# Designing a minibinder for 5-formyltetrahydrofolate cyclo-ligase from Hyphomicrobiales

Target sequence: MSLADEKNALRKRALAARDALSMEGRIESSVALVSIAAANIEIEPGQIVAGYHPIRSELDPRPLMAELATLGARLCLPVVMGETSMEFRDLVRGAPMVASGFGTIGPDDDAQVVDPDHILLPLSAFDRQGNRLGYGAGFYDRAIAALEGRGMKTRLWGLSFAVQEADNVPRGEHDRVLHGIATETEWIPVSP

Starting binder: MEELRKRMKDLSEKDKRIVENLYNYLMNEYGDPYGPFDKSSKEWKKLVERILARFIERVKRRNR

Predicted starting complex, target first:
Amino acid sequence: MSLADEKNALRKRALAARDALSMEGRIESSVALVSIAAANIEIEPGQIVAGYHPIRSELDPRPLMAELATLGARLCLPVVMGETSMEFRDLVRGAPMVASGFGTIGPDDDAQVVDPDHILLPLSAFDRQGNRLGYGAGFYDRAIAALEGRGMKTRLWGLSFAVQEADNVPRGEHDRVLHGIATETEWIPVSP
Amino acid sequence: MEELRKRMKDLSEKDKRIVENLYNYLMNEYGDPYGPFDKSSKEWKKLVERILARFIERVKRRNR
């Protein structure tokens, strides 16, 4: 009925479909995605890519992050900074990792804060027009808005299992649209 | 890894590197540093090798 109710219903259905995947299937799909995404996400050496530490049954982006780093990317992870804000901190091999809100893990306070050129986004659902649902807290949308306010032209890439596709994701006026989506079976470019 | 090497014979050097990096990640870094996942088990190694064998075949099909 309401936009929020439609989003919640779709989120629940898509997350149930994701949760039904076996652990082996999720690992295999996260691996299969690497060649699909790396062929289509164009990295210039030195560009910064924000990944994420997977929680629950999320697609694991870390194999893709490692490949992008081999192609010259610097990596960062989001860290929740209280109830509403999120920043991106440089991910350096061997540096301390600490708990970061909502059950994820990220670099500690000593890590450099950076602005990513690319963000790999976890999704609950997506459609072929690049609309997406997250988990409902709005951290990515606010972080993206802040990056835009600082003049960044950050590219947004959705990472998802194919079963999370919806015919039509309900969209609010200020919801950010993805530039492309990778699944374990295909690359879905989004036309501007 | 020896079983995968034969399958990798005809891959480009780029694709061989990708497979080697995936193997190292799955065998050494997969999971959560605070989690209890046992990457040393024979069952895990067999799963990793099966997954990567399938990945290699997918890459070969895409490169044709």
């Amino acid at each position: 009925m309401s936009l929020a109710d439609e989003k919640n219903a779709l989120r629940k259905r898509a997350l149930a479909a994701r949760d039904a995947l076996s652990m082996e299937g999720r690992i295999e799909s996260s691996v299969a995605l690497v060649s699909i995404a790396a062929a289509n996400i164009e990295i210039e050496p030195g560009q910064i890519v924000a990944g994420y530490h997977p929680i629950r049954s999320e697609l694991d982006p870390r194999p893709l992050m490692a490949e992008l780093a081999t192609l010259g990317a610097r990596l960062c992870l989001p860290v929740v900074m209280g109830e509403t804000s999120m920043e991106f901190r440089d991910l350096v091999r061997g540096a301390p990792m600490v708990a970061s809100g909502f059950g994820t893990i990220g670099p500690d306070d000593d890590a450099q804060v950076v602005d990513p050129d690319h963000i790999l986004l976890p999704l609950s659902a997506f459609d072929r027009q690049g609309n997406r649902l997250g988990y409902g807290a709005g951290f990515y949308d606010r972080a993206i808005a802040a990056l835009e306010g600082r003049g960044m032209k950050t590219r947004l890439w959705g990472l998802s299992f194919a079963v999370q596709e919806a015919d039509n994701v309900p969209r609010g006026e200020h919801d950010r649209v993805l530039h492309g989506i990778a699944t374990e079976t295909e690359w879905i470019p989004v036309s501007p | 890894m020896e079983e995968l090497r034969k399958r990798m014979k005809d891959l480009s050097e780029k694709d061989k590197r990708i497979v080697e990096n995936l193997y190292n990640y799955l065998m050494n870094e997969y999971g959560d540093p605070y989690g209890p996942f046992d990457k040393s088990s024979k069952e895990w190694k067999k799963l990793v090798e099966r997954i990567l064998a399938r990945f290699i075949e997918r890459v070969k099909r895409r490169n044709r």

All structures and outcomes here are computed, and none has been tested by experiment.

## D32E, F37K, S41L, K45E

Q: In the starting binder, our baseline, F37 rests against target M23, while D32, S41 and K45 make no lasting contact. Are these mutations predicted to favour binding or disfavour it?

A: They strongly disfavour it. None of the new residues holds the target, the binder shifts, and its Y30 leaves target I27. Lost hydrophobic contact may contribute. The baseline stays, as it does unless a mutant improves on it.

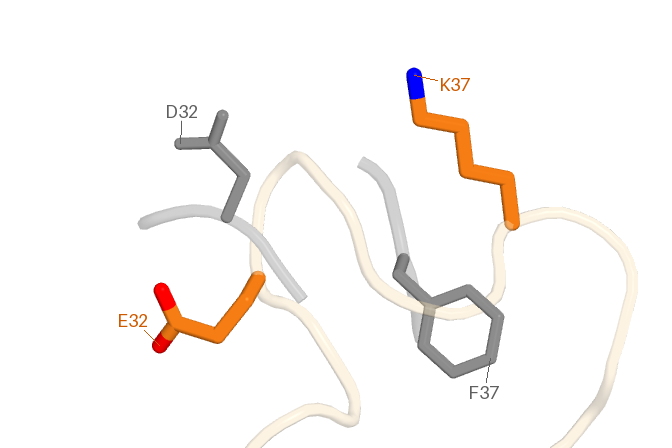
D32E and F37K, with old side chains gray and new ones orange; target residues, blue in these close-ups, are too distant to appear here. Here and below, any dashes link polar atoms that lie close in one sampled model; the text counts only contacts that most of the models share.

## Y34R, L52Q, F55L, R58I

Q: Binder F55 covers target V31, A32 and S35, and R58 pairs with target E28 and touches A32. L52 grazes target V31; Y34 is free. Which way does predicted binding move?

A: Downward. The binder sits differently, with I58 on target V34 and E67 and L55 only brushing V31. Losing both an aromatic contact and a salt bridge plausibly hurts.

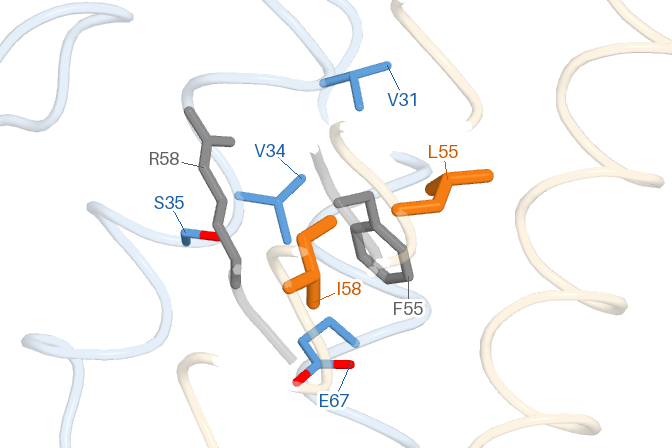
R58I and F55L with target V31, V34, S35 and E67.

## Y25L, Y30M, F55L, R62A

Q: Binder Y25 hydrogen-bonds to target D60 and R62 and lies against P63. Y30 touches target I27, F55 covers the V31 patch, and the binder's own R62 bonds to target S35. Is modelled binding preserved?

A: No, it is greatly reduced. L25 keeps only target P63, M30 moves to target R62, L55 hardly touches, and A62 is free. Leucine lacks tyrosine's hydroxyl, one likely cost among several.

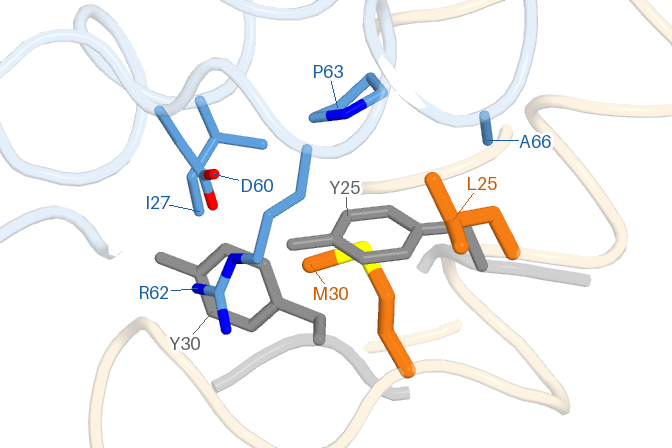
Y25L and Y30M with target I27, D60, R62 and P63.

## F37Y

Q: Binder F37, in the loop, leans on target M23. Is the mutant expected to bind more strongly?

A: No, about as well. Y37 keeps the contact, suggesting that the added hydroxyl matters little. F37 stays.

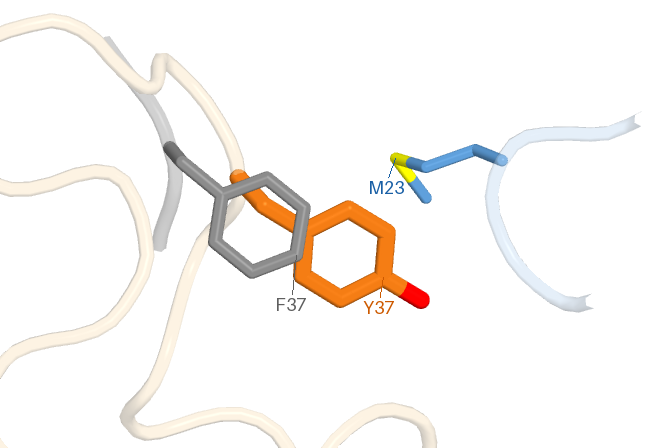
F37Y with target M23.

## I18M

Q: I18, in binder helix 2, lies against target E67. Does the mutant gain or lose predicted affinity?

A: It gains. M18 keeps target E67 and also reaches V34 and S35, although binder F37 leaves target M23. The longer, flexible side chain probably fills this space better. I18M joins the baseline.

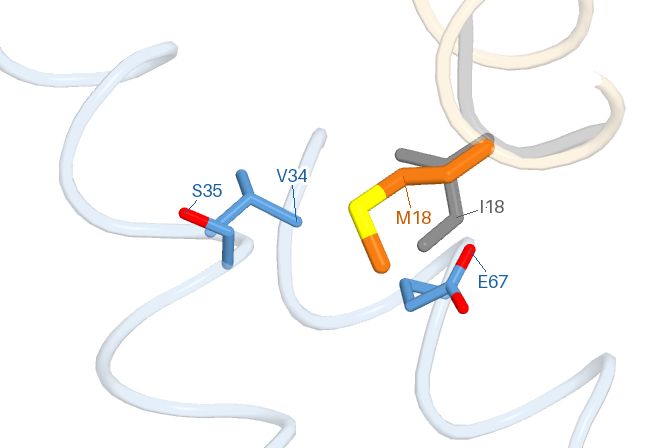
I18M with target V34, S35 and E67.

## E29T, D32E, I51L, F55W

Q: Binder E29 pairs with target R93, and D32 now touches target M23. In helix 3, I51 sits on target I27, E28 and V31, beside F55's patch. Is this mutant predicted to be the better binder?

A: No, far worse. T29 and E32 make no contact, L51 loses target V31, and W55 loses A32. The fit between the helices may be sensitive to side-chain shape.

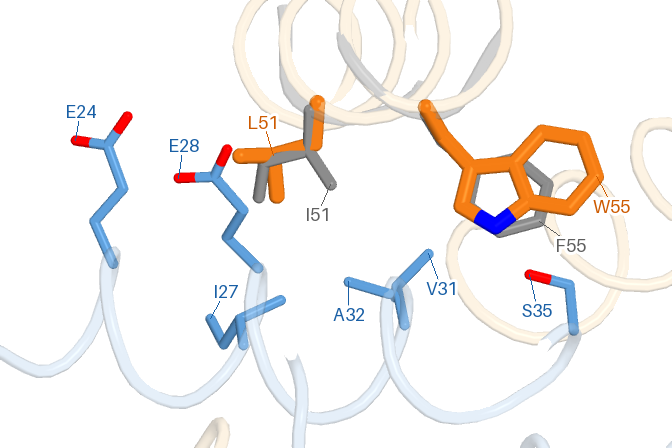
F55W and I51L with target I27, E28, V31, A32 and S35.

## E29A, Y30H, R50Y, I51R

Q: Binder E29 and R50 form salt bridges with target R93 and E24, while Y30 and I51 both touch target I27. Do the mutations help or hinder modelled binding?

A: They hinder it badly, and no reliable binding arrangement emerges. Arginine at 51 would put charge against target I27 and V31, a possible cause.

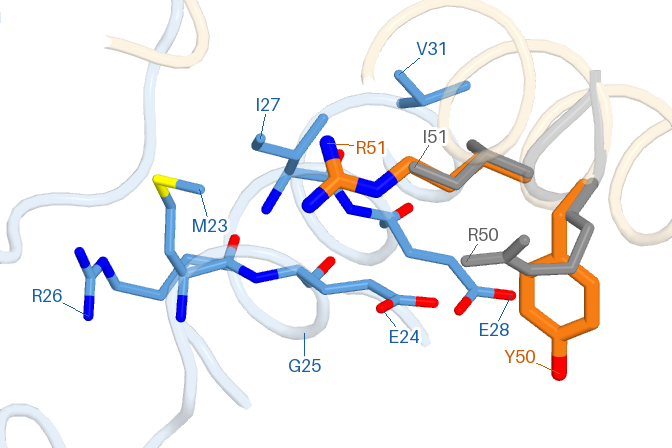
I51R and R50Y with target E24, I27, E28 and V31.

## L26M, L47Y, I51D, R54K

Q: Binder L26 touches target V31, L47 touches E24, I51 spans I27 to V31, and R54 pairs with both E24 and E28. In which direction does predicted binding go?

A: Sharply down, with no dependable placement on the target. Aspartate at 51 would face hydrophobic residues and acidic target E28, though its effect is not isolated.

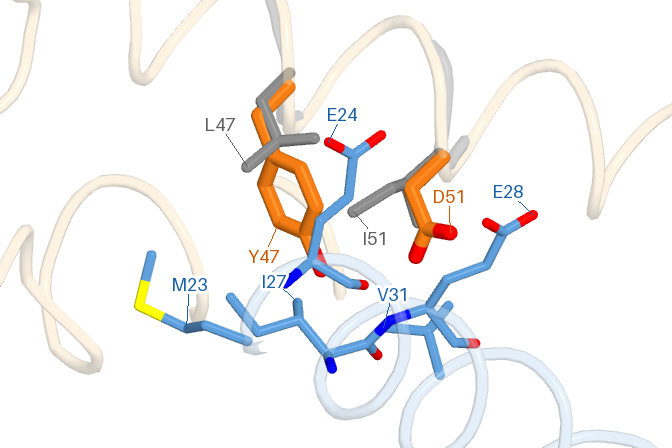
L47Y and I51D with target E24, I27, E28 and V31.

## L22Y, E29D, Y34Q, F55V

Q: Binder L22 meets target P63, E29 pairs with R93, Y34 now rests on R56, and F55 covers the V31 patch. Does computed binding hold up?

A: Yes, it is essentially preserved. D29 loses the salt bridge and V55 keeps only target V31, but Y22 reaches V31 and V34, perhaps compensating. Q34 stays on target R56. The baseline is unchanged.

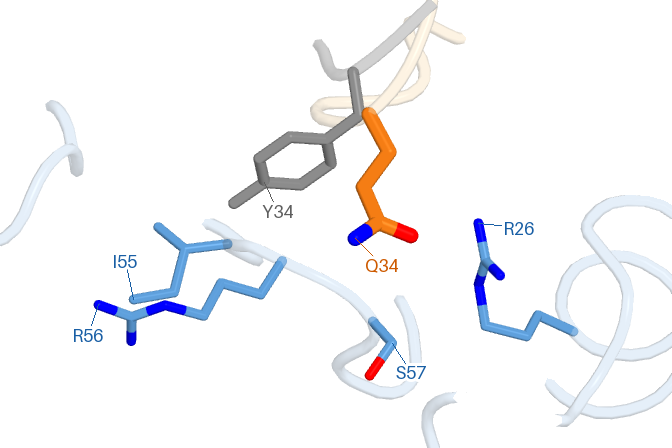
Y34Q with target R26, I55, R56 and S57.

## M18L

Q: Binder M18 touches target V34, S35 and E67. Is leucine predicted to bind more strongly?

A: No, about equally. L18 loses target V34 but keeps E67 and S35. The reach to S35, which isoleucine lacked, may be what counts. M18 stays.

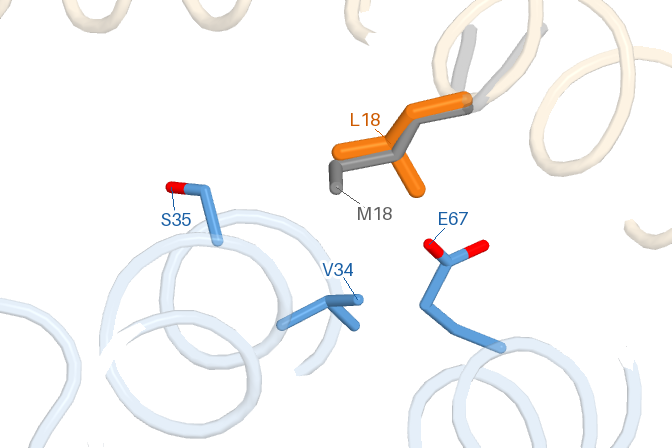
M18L with target V34, S35 and E67.

## Y34F, W44F, L47H, R62A

Q: Binder Y34 touches target R56, W44 touches I27, L47 touches E24, and binder R62 bonds to S35. Is predicted affinity gained or lost?

A: Much is lost. F34 moves to target I27 and H47 keeps E24, but F44 and A62 touch nothing. The smaller ring at 44 may fall short of target I27.

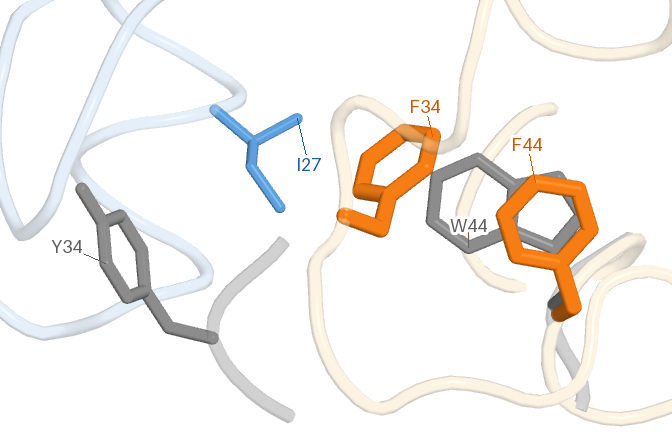
Y34F and W44F with target I27.

## Y25I, Y30L, I51F, R54G

Q: Binder Y25 bonds to target D60 and R62, Y30 and I51 touch I27, and R54 bridges E24 and E28. Is this a better binder by prediction?

A: No, much worse, and its position on the target is uncertain. Plausibly, removing two polar anchors matters, and glycine may also loosen helix 3.

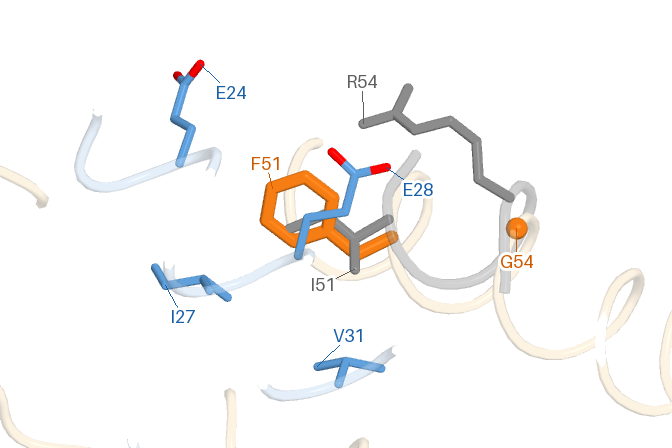
I51F and R54G with target E24, I27, E28 and V31.

## L26R

Q: L26, in binder helix 2, sits against target V31. Does arginine favour or disfavour predicted binding?

A: It heavily disfavours it. R26 forms a salt bridge with target D60, but the neighbouring loop rearranges: binder Y30 leaves target I27, and Y34 trades R56 for I27 and the D60 backbone. The new charge pair apparently cannot repay the disturbed packing.

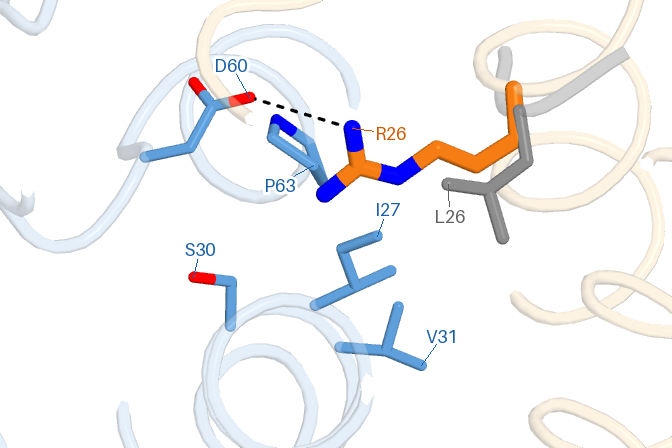
L26R with target I27, V31, D60 and P63.

## L22F, Y34F, R54L, F55M

Q: Binder L22 touches target P63, Y34 touches R56, R54 pairs with E24 and E28, and F55 covers V31. Does modelled binding rise or fall?

A: It falls steeply, leaving no trustworthy model of the complex. Leucine cannot balance the two target glutamates as R54 does, which may contribute.

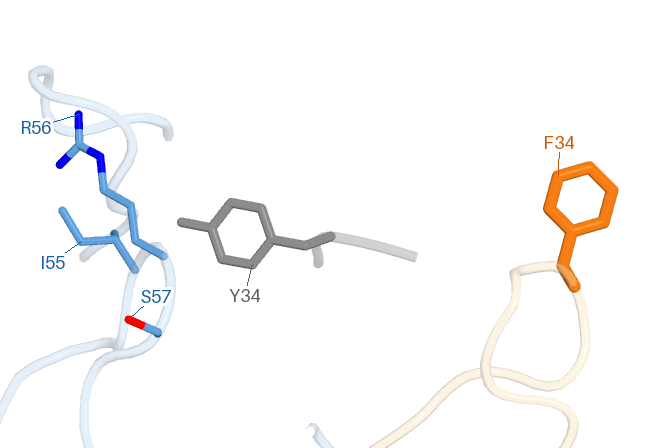
Y34F with target I55, R56 and S57.

## S12P, P33E, L47M, V59L

Q: Binder loop residues S12 and P33 make no lasting contact, L47 touches target E24, and V59 grazes target S35. Is predicted binding preserved?

A: Preserved and improved. E33 forms a salt bridge with target R62 and touches H53, while M47 extends to target I27. P12 remains free and L59 still grazes. The new contacts are likely contributors, though neither is tested alone. All four mutations enter the baseline.

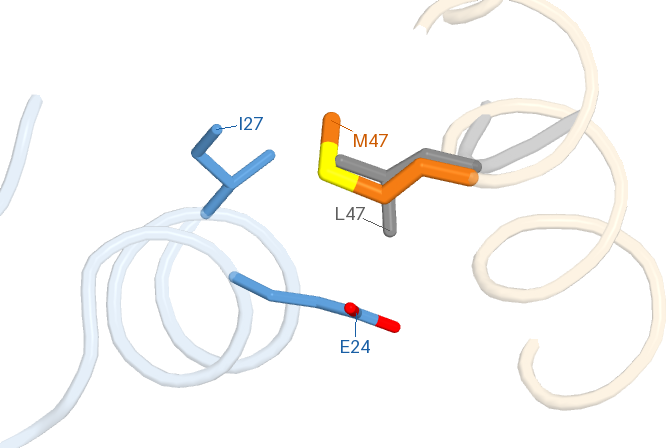
L47M with target E24 and I27.

## D38Y

Q: Binder D38, in the loop, has no stable partner on the target. Is the mutant a stronger binder in the model?

A: No, it is comparable. Y38 reaches target M23, but binder L22 loses its packing and Y25 loses its bond to target D60, so gains and losses may cancel. D38 stays.

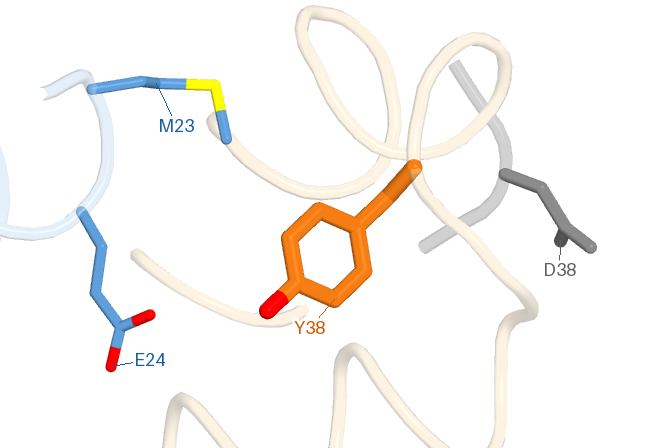
D38Y with target M23 and E24.

## R17H, L26K, Y30F, E33V

Q: Binder R17 bonds to target E67 and T70, L26 and Y30 both now touch I27, and E33 pairs with target R62. Does expected affinity grow or shrink?

A: It shrinks greatly. H17 only brushes target T70, K26 and V33 make no contact, and F30 moves to target A66 and L75. Losing two salt bridges and charging position 26 are plausible causes.

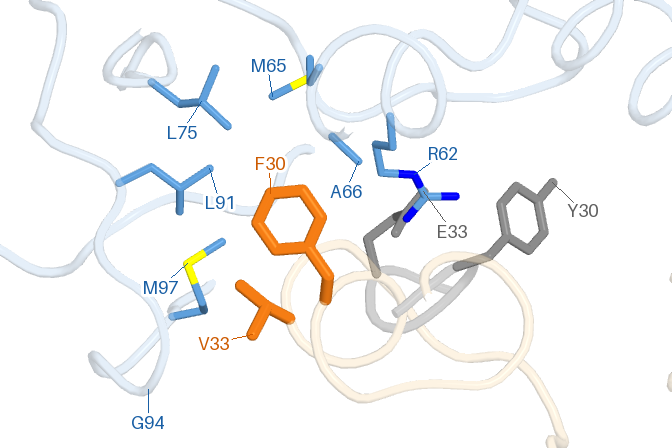
Y30F and E33V with target R62, A66 and L75.

## Y30I, Y34F, R62A, R64Q

Q: Binder Y30 touches target I27, Y34 now just grazes R56, binder R62 grazes S35, and R64 is free. Is this mutant predicted to bind better?

A: Yes, better. I30 keeps target I27, F34 settles on M23, I27 and D60, and binder W44 gains target M23. A62 and Q64 make no contact. A fuller hydrophobic cluster probably helps. Y34F and R62A also appear in much weaker mutants, so context seems to matter. All four are kept.

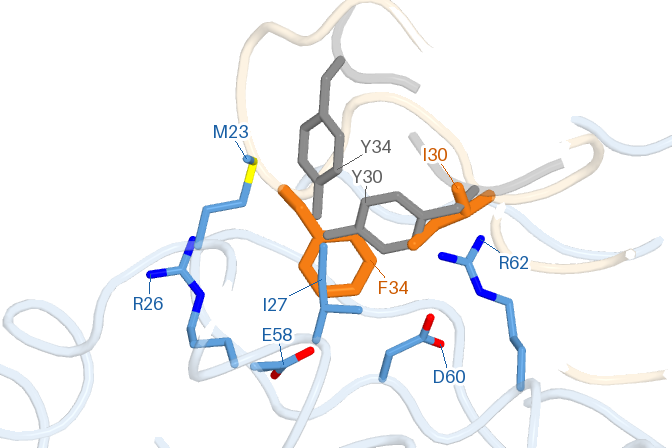
Y34F and Y30I with target M23, I27 and D60.

## What this target wants from a binder

That last mutant is the best design overall, with a confidently modelled interface and far better predicted binding than the start.

Final binder: MEELRKRMKDLPEKDKRMVENLYNYLMNEIGDEFGPFDKSSKEWKKMVERILARFIERLKRANQ

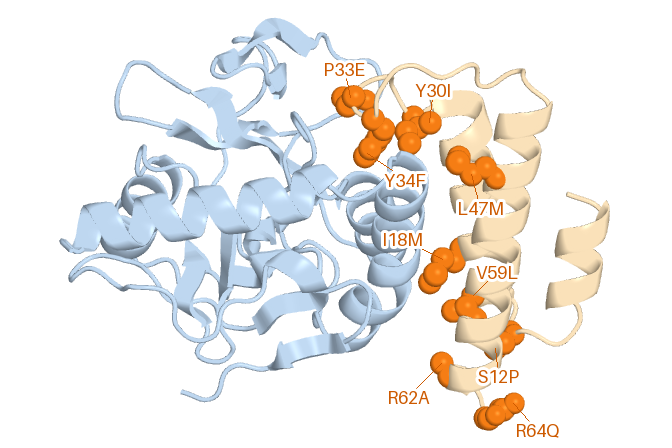
The final complex, with the target pale blue, the binder pale orange and side chains that differ from the start as orange spheres.

The predictions favour hydrophobic cover along the target helix. Binder I30, F34, F37, W44 and I51 gather around target M23 and I27, while L22, I51 and F55 cover target V31. At binder position 18, methionine improves on isoleucine, and leucine does about as well as methionine.

Around that core, they favour matched polar groups: binder arginines at 50 and 54 for target E24 and E28, tyrosine at 25 for target D60 and R62, and glutamate at 33 for target H53 and R62. Most of these preferences are inferred from mutants with several changes.

The predictions argue against positive charge at binder position 26, even when it makes a salt bridge. Replacing binder Y25, W44, I51 or R54 also looks risky, since every mutant that does so fares far worse, though always with other mutations present.